# Designing a minibinder against an Acinetobacter antitoxin domain protein

The target was the antitoxin Xre/MbcA/ParS-like toxin-binding domain-containing protein from Acinetobacter.

Target sequence: MTLLEQQAVPTVVLGKSVLRAAKLLSISQSQLAIVLDMDVEAITQLQNQPELDPNSKQGKLALLLIRLYQALHALTGGDQAAMKIFLTSENRVTSGIPIHQIETMSGLISVLNFVEAIV

Starting binder sequence: PSHEEILEKINEELYRFFKENYDKLTSEDKEVRKEAQREFKKLIKRIIKENEMTEEIKELLQLYKIYATIYYLYQDDEEEETEEDDEYLRFDQ

Predicted structure:
Amino acid sequence: MTLLEQQAVPTVVLGKSVLRAAKLLSISQSQLAIVLDMDVEAITQLQNQPELDPNSKQGKLALLLIRLYQALHALTGGDQAAMKIFLTSENRVTSGIPIHQIETMSGLISVLNFVEAIV
Amino acid sequence: PSHEEILEKINEELYRFFKENYDKLTSEDKEVRKEAQREFKKLIKRIIKENEMTEEIKELLQLYKIYATIYYLYQDDEEEETEEDDEYLRFDQ
Repeated sequence: MTLLEQQAVPTVVLGKSVLRAAKLLSISQSQLAIVLDMDVEAITQLQNQPELDPNSKQGKLALLLIRLYQALHALTGGDQAAMKIFLTSENRVTSGIPIHQIETMSGLISVLNFVEAIV
Repeated sequence: PSHEEILEKINEELYRFFKENYDKLTSEDKEVRKEAQREFKKLIKRIIKENEMTEEIKELLQLYKIYATIYYLYQDDEEEETEEDDEYLRFDQ
């Protein structure tokens, strides 16, 4: 992959989009902070001035979260209630509750892999 | 051409689409944004038709599909949850 791929999305576009994805997934501000590896001040700043560098650690986590949204949207036909049920229900394949599992990088990847395999 | 040259050509074509269509993808006019998303889907379909799908090409297409989803999410419209919006997020095989 080239640096040109990583520059196809401006910081403001990614920042606003990840906030929207979190809203559509019913992820709270405090949960989103943990998912994106942000403290309270950083998540507050994101809300007020939505800018997120796609090449940063936080930007890469945001891309993974949006990829999860894309997969869940495909799986559920865009049904927000169904996406929330998936995230809050015990999942035997991922061995946990996805909304908590995505709070770590490895858990996010595990949940993402599961959803993409069944879509 | 080598596999790497094919991958680079596909990447350049996809990158150019987003660069050239930025104003449409971020337009305040929902119909302008929808048309740009439809053009992206046509580009994806053409690439799939013209190439053998290696894992590397599939991953590259997935990356740019994520970018398309990012632009779809960028504008907070009250109508984004319609069946029509759902259709634009799907890239059927």

All structures and binding effects described here were predicted by computation rather than measured.

## Variant 1: L63M

L63, in the binder's third helix, rested against target E5. Replacing it with methionine was predicted to leave binding about the same as in the starting design. M63 only grazed target L4, while binder N11 gained a hydrogen bond to target Q6. The position seemed to accept either hydrophobic side chain, and leucine was kept.

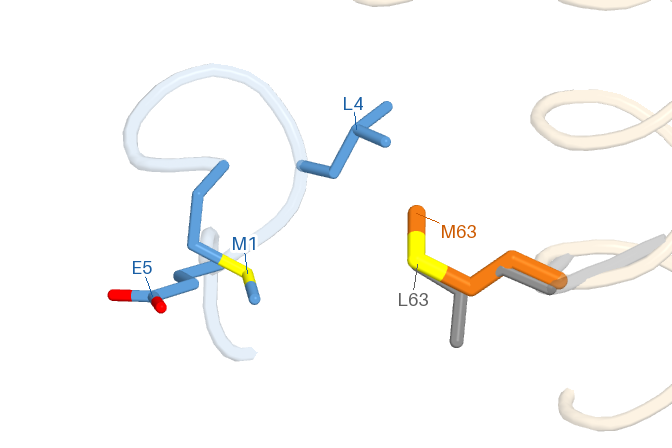
Binder change L63M, with the old side chain in gray, the new one in orange and target M1, L4 and E5 in blue. The close-ups each come from a single predicted structure, whose polar contacts are dashed; the text counts only contacts that most of the models share.

## Variant 2: Y67R

Binder Y67, in helix 3, lay against target E5, A8 and V9 and hydrogen-bonded to the E5 backbone. An arginine here was predicted to weaken binding, so tyrosine stayed.

R67 still touched target V9 and hydrogen-bonded to the backbone of Q6 and Q7. However, binder Y15 and Y71 lost their interactions with target A8, and binder T69 lost contact with target I66. The aromatic ring probably supported the surrounding packing in a way that a flexible, charged side chain could not.

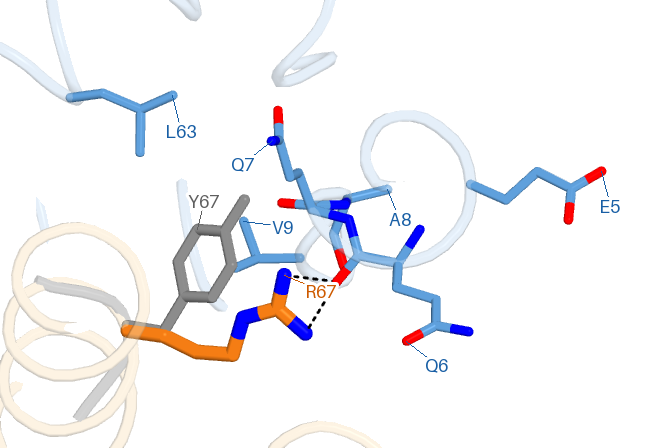
Binder change Y67R with target E5, Q6, Q7, A8, V9 and L63.

## Variant 3: R90L

In binder helix 4, R90 made only glancing contact with target A74 and G77. Changing it to leucine had little effect on predicted binding and was not carried forward. L90 brushed target Q70, binder N11 gained a hydrogen bond to target Q6, and binder D86 lost contact with target G77. Neither side chain appeared to engage the target enough to matter.

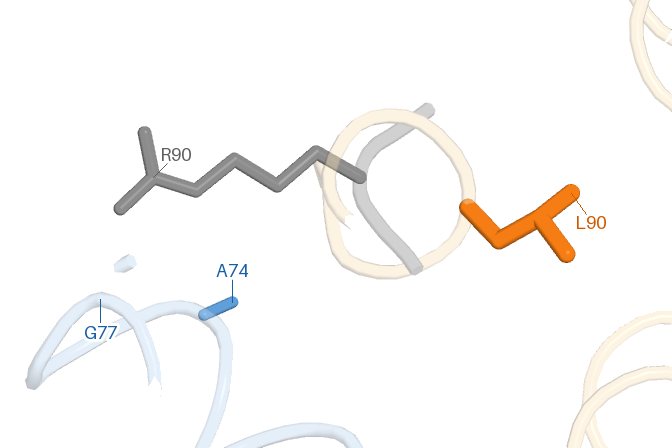
Binder change R90L with target A74 and G77.

## Variant 4: L60V and I70N

Two residues of binder helix 3 changed together. L60, which touched target M1 and E5, became valine. I70, which sat among target V9, V13, L14, S17 and I66 and made a backbone hydrogen bond to S17, became asparagine. The pair was predicted to impair binding severely, and neither change was kept.

The binder could not be placed reliably on the target, leaving no new contacts to interpret. Burying a polar amide in a largely hydrophobic patch was a plausible cause, but its effect could not be separated from that of shortening residue 60.

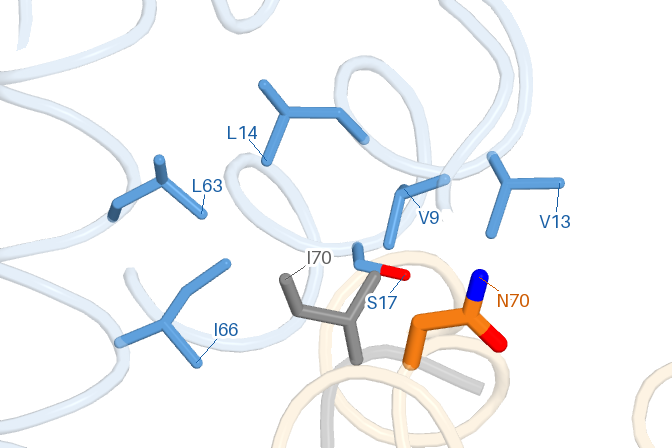
Binder change I70N, with the variant laid onto the earlier design's pose, beside target V9, V13, L14, S17, L63 and I66.

## Variant 5: L73S

Farther along helix 3, binder L73 fitted against target S17, R20, I66 and Y69. Serine in its place was predicted to weaken binding greatly, and leucine was retained. Again, no dependable model of the complex emerged. A small, polar serine probably left unfilled the space that leucine had occupied between the target's helices.

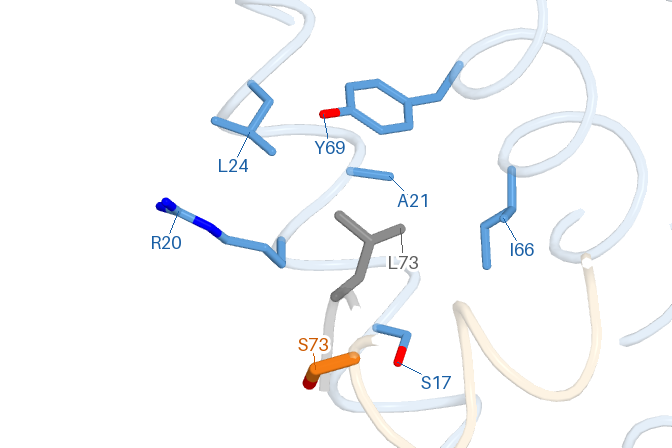
Binder change L73S, with the variant superimposed on the earlier design's pose, beside target S17, R20, A21, L24, I66 and Y69.

## Variant 6: Y71F and D86Q

Binder Y71, in helix 3, touched target V13 and hydrogen-bonded to the backbone of A8, while binder D86, in helix 4, lay against target H73 and G77. Changing them to phenylalanine and glutamine, respectively, was predicted to improve binding. This variant became the best design so far.

F71 gave up the hydrogen bond but contacted both target V9 and V13. Q86 kept the aspartate's neighbors and added a hydrogen bond to the G77 backbone. Binder Y22, E81 and R90 gained contacts with target V13, H73 and A74, respectively, while binder I70 no longer rested against target S17. A less polar ring may have suited the valines, and the longer glutamine may have reached the backbone more easily, but neither change was tested alone.

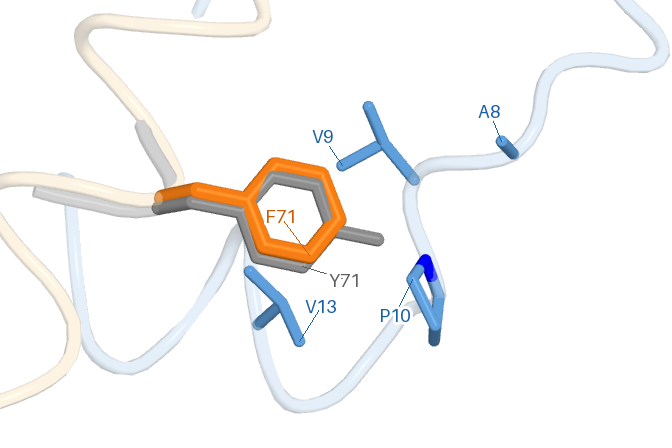
Binder change Y71F with target A8, V9, P10 and V13.

## Variant 7: I70A

Binder I70 now contacted target V9, V13, L14 and I66 and retained its backbone hydrogen bond to S17. Trimming it to alanine was predicted to strengthen binding, and I70A joined Y71F and D86Q in the best design so far.

A70 made only light contact with target V9, V13, S17 and I66. Binder Y67 gained contact with target L63, binder F71 with target P10, and binder F91 with target Q70, although binder Y74 lost a backbone hydrogen bond to target S17. The smaller side chain may have let its neighbors settle against the target. Unlike the asparagine tried earlier, alanine is also nonpolar and favors a helix.

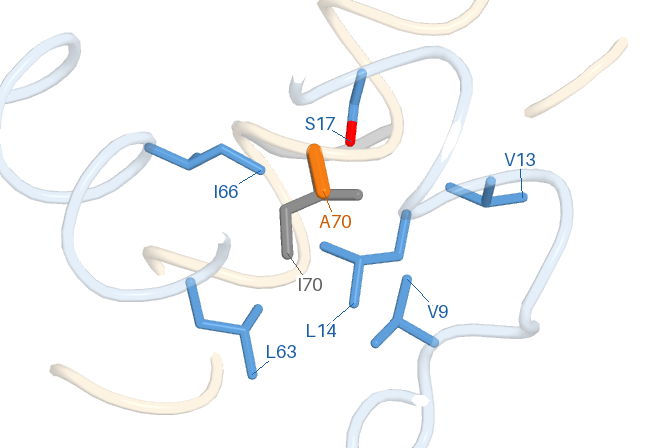
Binder change I70A with target V9, V13, L14, S17, L63 and I66.

## Variant 8: Q86K

Binder Q86 touched target H73 and hydrogen-bonded to the backbone of G77. With lysine there, predicted binding was comparable to that of the best design so far, which kept its glutamine. K86 lay against both target residues without the hydrogen bond, and binder Y15 gained contact with target Q7. The bond to G77 therefore seemed dispensable.

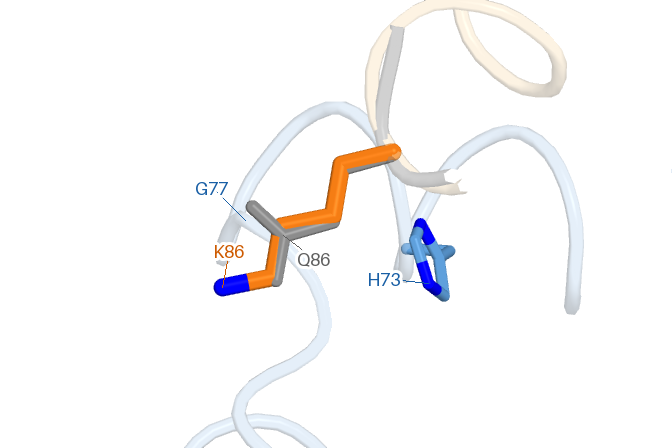
Binder change Q86K with target H73 and G77.

## Variant 9: L73W

In the best design so far, binder L73 was surrounded by target S17, R20, A21 and Y69. Enlarging it to tryptophan was predicted to impair binding greatly, and the change was dropped.

W73 kept those contacts and also reached target L24 and I66, while binder E59 formed a salt bridge with target R67. However, binder T69 lost contact with target I66, binder E81 lost contact with target H73, and binder Q86 lost its hydrogen bond to target G77. The bulky ring may have displaced other parts of the interface. Together with L73S, this suggested a site suited to a medium-sized hydrophobic residue.

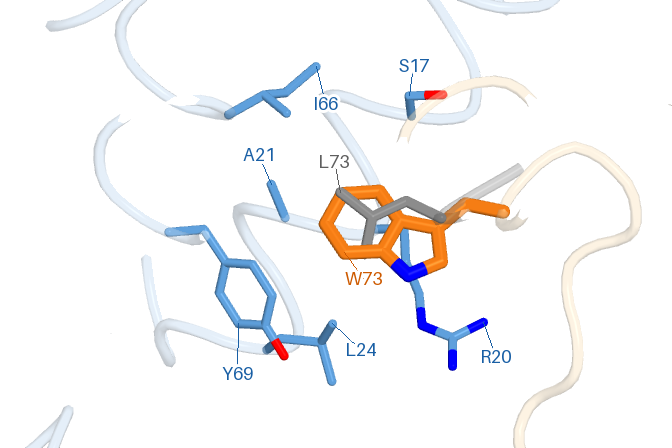
Binder change L73W with target S17, R20, A21, L24, I66 and Y69.

## Variant 10: I66V

The binder's I66, in helix 3, leaned on target L63 and R67. Shortening it to valine left predicted binding essentially unchanged, so isoleucine remained. V66 held both contacts and also touched the target's I66, suggesting that either branched side chain could cover this surface.

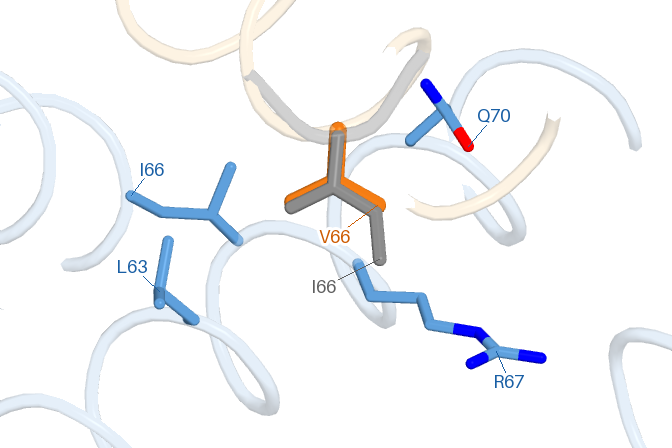
Binder change I66V with target L63, I66, R67 and Q70.

## Variant 11: E8L

Binder E8, in helix 1, had no consistent contact with the target. A change to leucine was predicted neither to improve nor to impair binding appreciably, and was not adopted. L8 also made no lasting contact, though binder Y15 gained one with target Q7. The added hydrophobic surface probably had nothing within easy reach to cover.

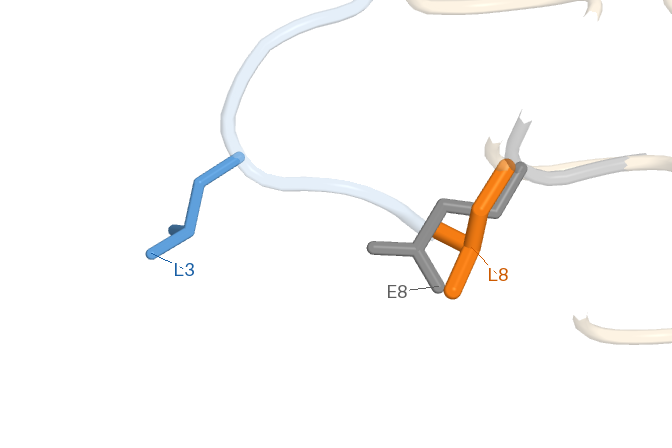
Binder change E8L with target L3.

## Variant 12: D76Q

In the loop after helix 3, binder D76 lay against target R20 and formed a salt bridge with it. Neutral glutamine made little difference to predicted binding, and aspartate stayed. Q76 only skimmed R20, while binder Y15 gained contact with target Q7 and binder Y74 made a backbone hydrogen bond to target K16. Either the salt bridge contributed little or these gains offset its loss.

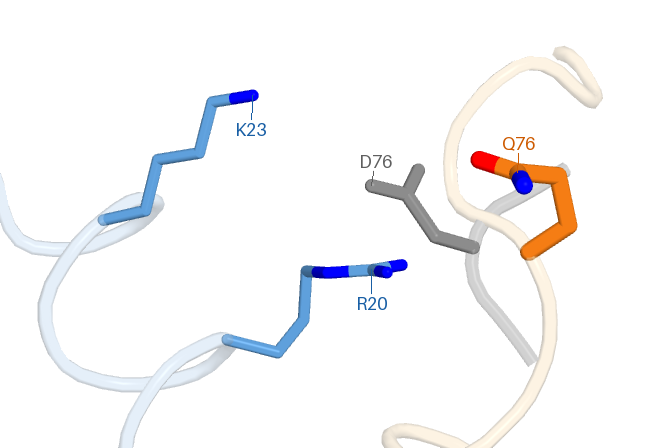
Binder change D76Q with target R20 and K23.

## Variant 13: Q62F

Binder Q62, in helix 3, hydrogen-bonded to target Q70. The phenylalanine variant was predicted to bind about as well as the best design so far and did not replace it. F62 rested against target R67 instead, and binder A70 made firmer contact with target I66. The new packing may have roughly balanced the lost hydrogen bond.

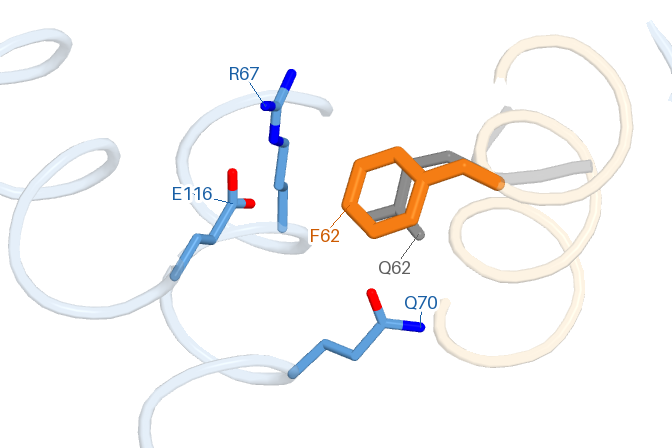
Binder change Q62F with target R67, Q70 and E116.

## Variant 14: T26F

Binder T26, in helix 1, just reached target V13. Substituting phenylalanine was predicted to weaken binding, so threonine was kept. F26 made fuller contact with V13, but binder F71 lost contact with target V9, and binder Y15 with target Q6. The added ring may have crowded a patch already served by binder F71 and Y74.

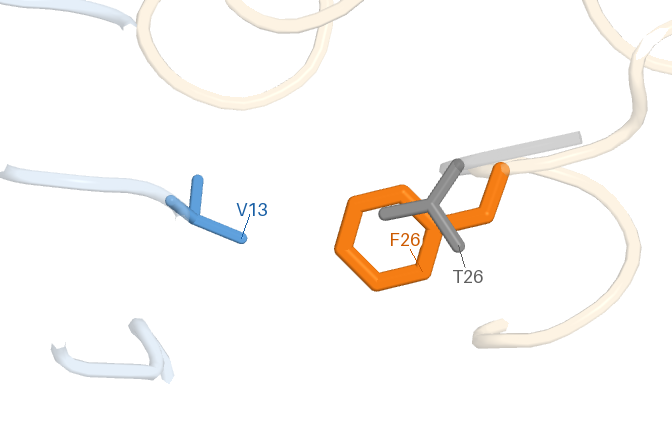
Binder change T26F with target V13.

## Variant 15: Y74F

Near the end of helix 3, binder Y74 covered target V12, V13 and K16. Removing its hydroxyl to give phenylalanine was predicted to preserve binding at about the same level, and tyrosine remained. F74 touched the same residues, which suggested that the ring mattered more than the hydroxyl.

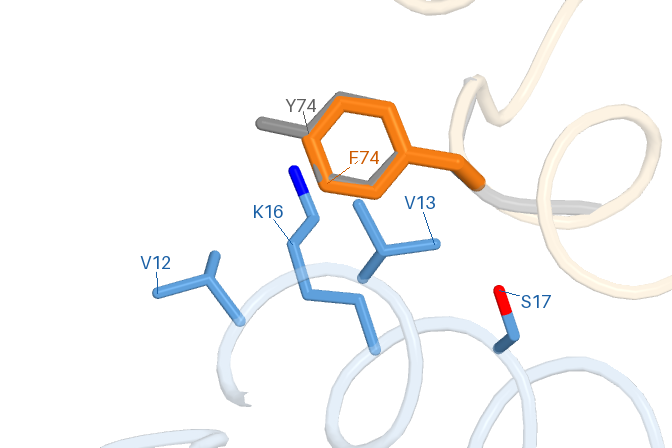
Binder change Y74F with target V12, V13, K16 and S17.

## Variant 16: D92N

Binder D92, in helix 4, made no persistent contact with the target. Changing it to asparagine was predicted to improve binding, and the change was kept.

N92 formed a backbone hydrogen bond to target Q70, and binder Q93 hydrogen-bonded to the backbone of target A71. Binder Y15 and T69 gained packing against target Q7 and Q70, respectively. In exchange, binder Q62 and K65 lost their hydrogen bonds to Q70, and binder L73 lost contact with target A21. Removing a negative charge may have helped the binder's C-terminal end settle onto this target helix.

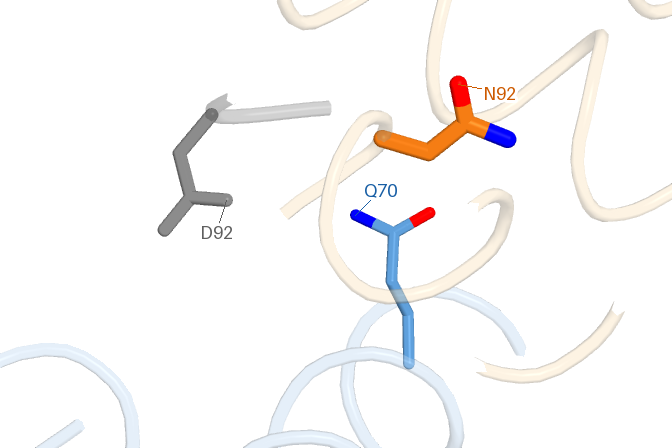
Binder change D92N, with the old binder laid onto the new pose, beside target Q70.

## The resulting design

Variant 16 was the best overall. It carried I70A, Y71F, D86Q and D92N and was predicted to bind far better than the starting design.

Final binder sequence: PSHEEILEKINEELYRFFKENYDKLTSEDKEVRKEAQREFKKLIKRIIKENEMTEEIKELLQLYKIYATAFYLYQDDEEEETEEDQEYLRFNQ

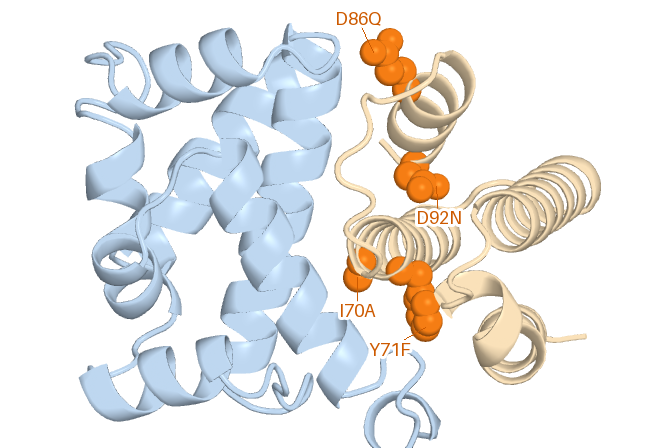
The whole final complex, with the target in pale blue, the binder in pale orange and side chains that differ from the start as orange spheres.

## What this target wants from a binder

The predictions favored a largely hydrophobic interface carried by binder helix 3. Position 73 was especially sensitive: leucine against target S17, R20, I66 and Y69 fared far better than serine or tryptophan. At position 70, small, nonpolar alanine was preferred to isoleucine. Aromatic rings at binder positions 67, 71 and 74 covered the target surface from A8 to K16. The hydroxyl appeared optional at 74, and phenylalanine at 71 was favored in combination with D86Q.

Around this core, binder N11, Y15, F18 and Y22 met the target's N-terminal stretch, and binder T69 hydrogen-bonded to target Q70. The binder's C-terminal region lay along target Q70 to A74, where the predictions favored neutral asparagine over aspartate at binder position 92. Binder positions 8, 62, 63, 66, 76, 86 and 90 tolerated the single changes tried without clear gain.

The predictions argued against arginine at binder position 67, a bulky ring at 26 or 73, a small polar residue at 73, and the combination of L60V with I70N. Larger side chains that gained contacts of their own fared poorly when established contacts elsewhere were lost.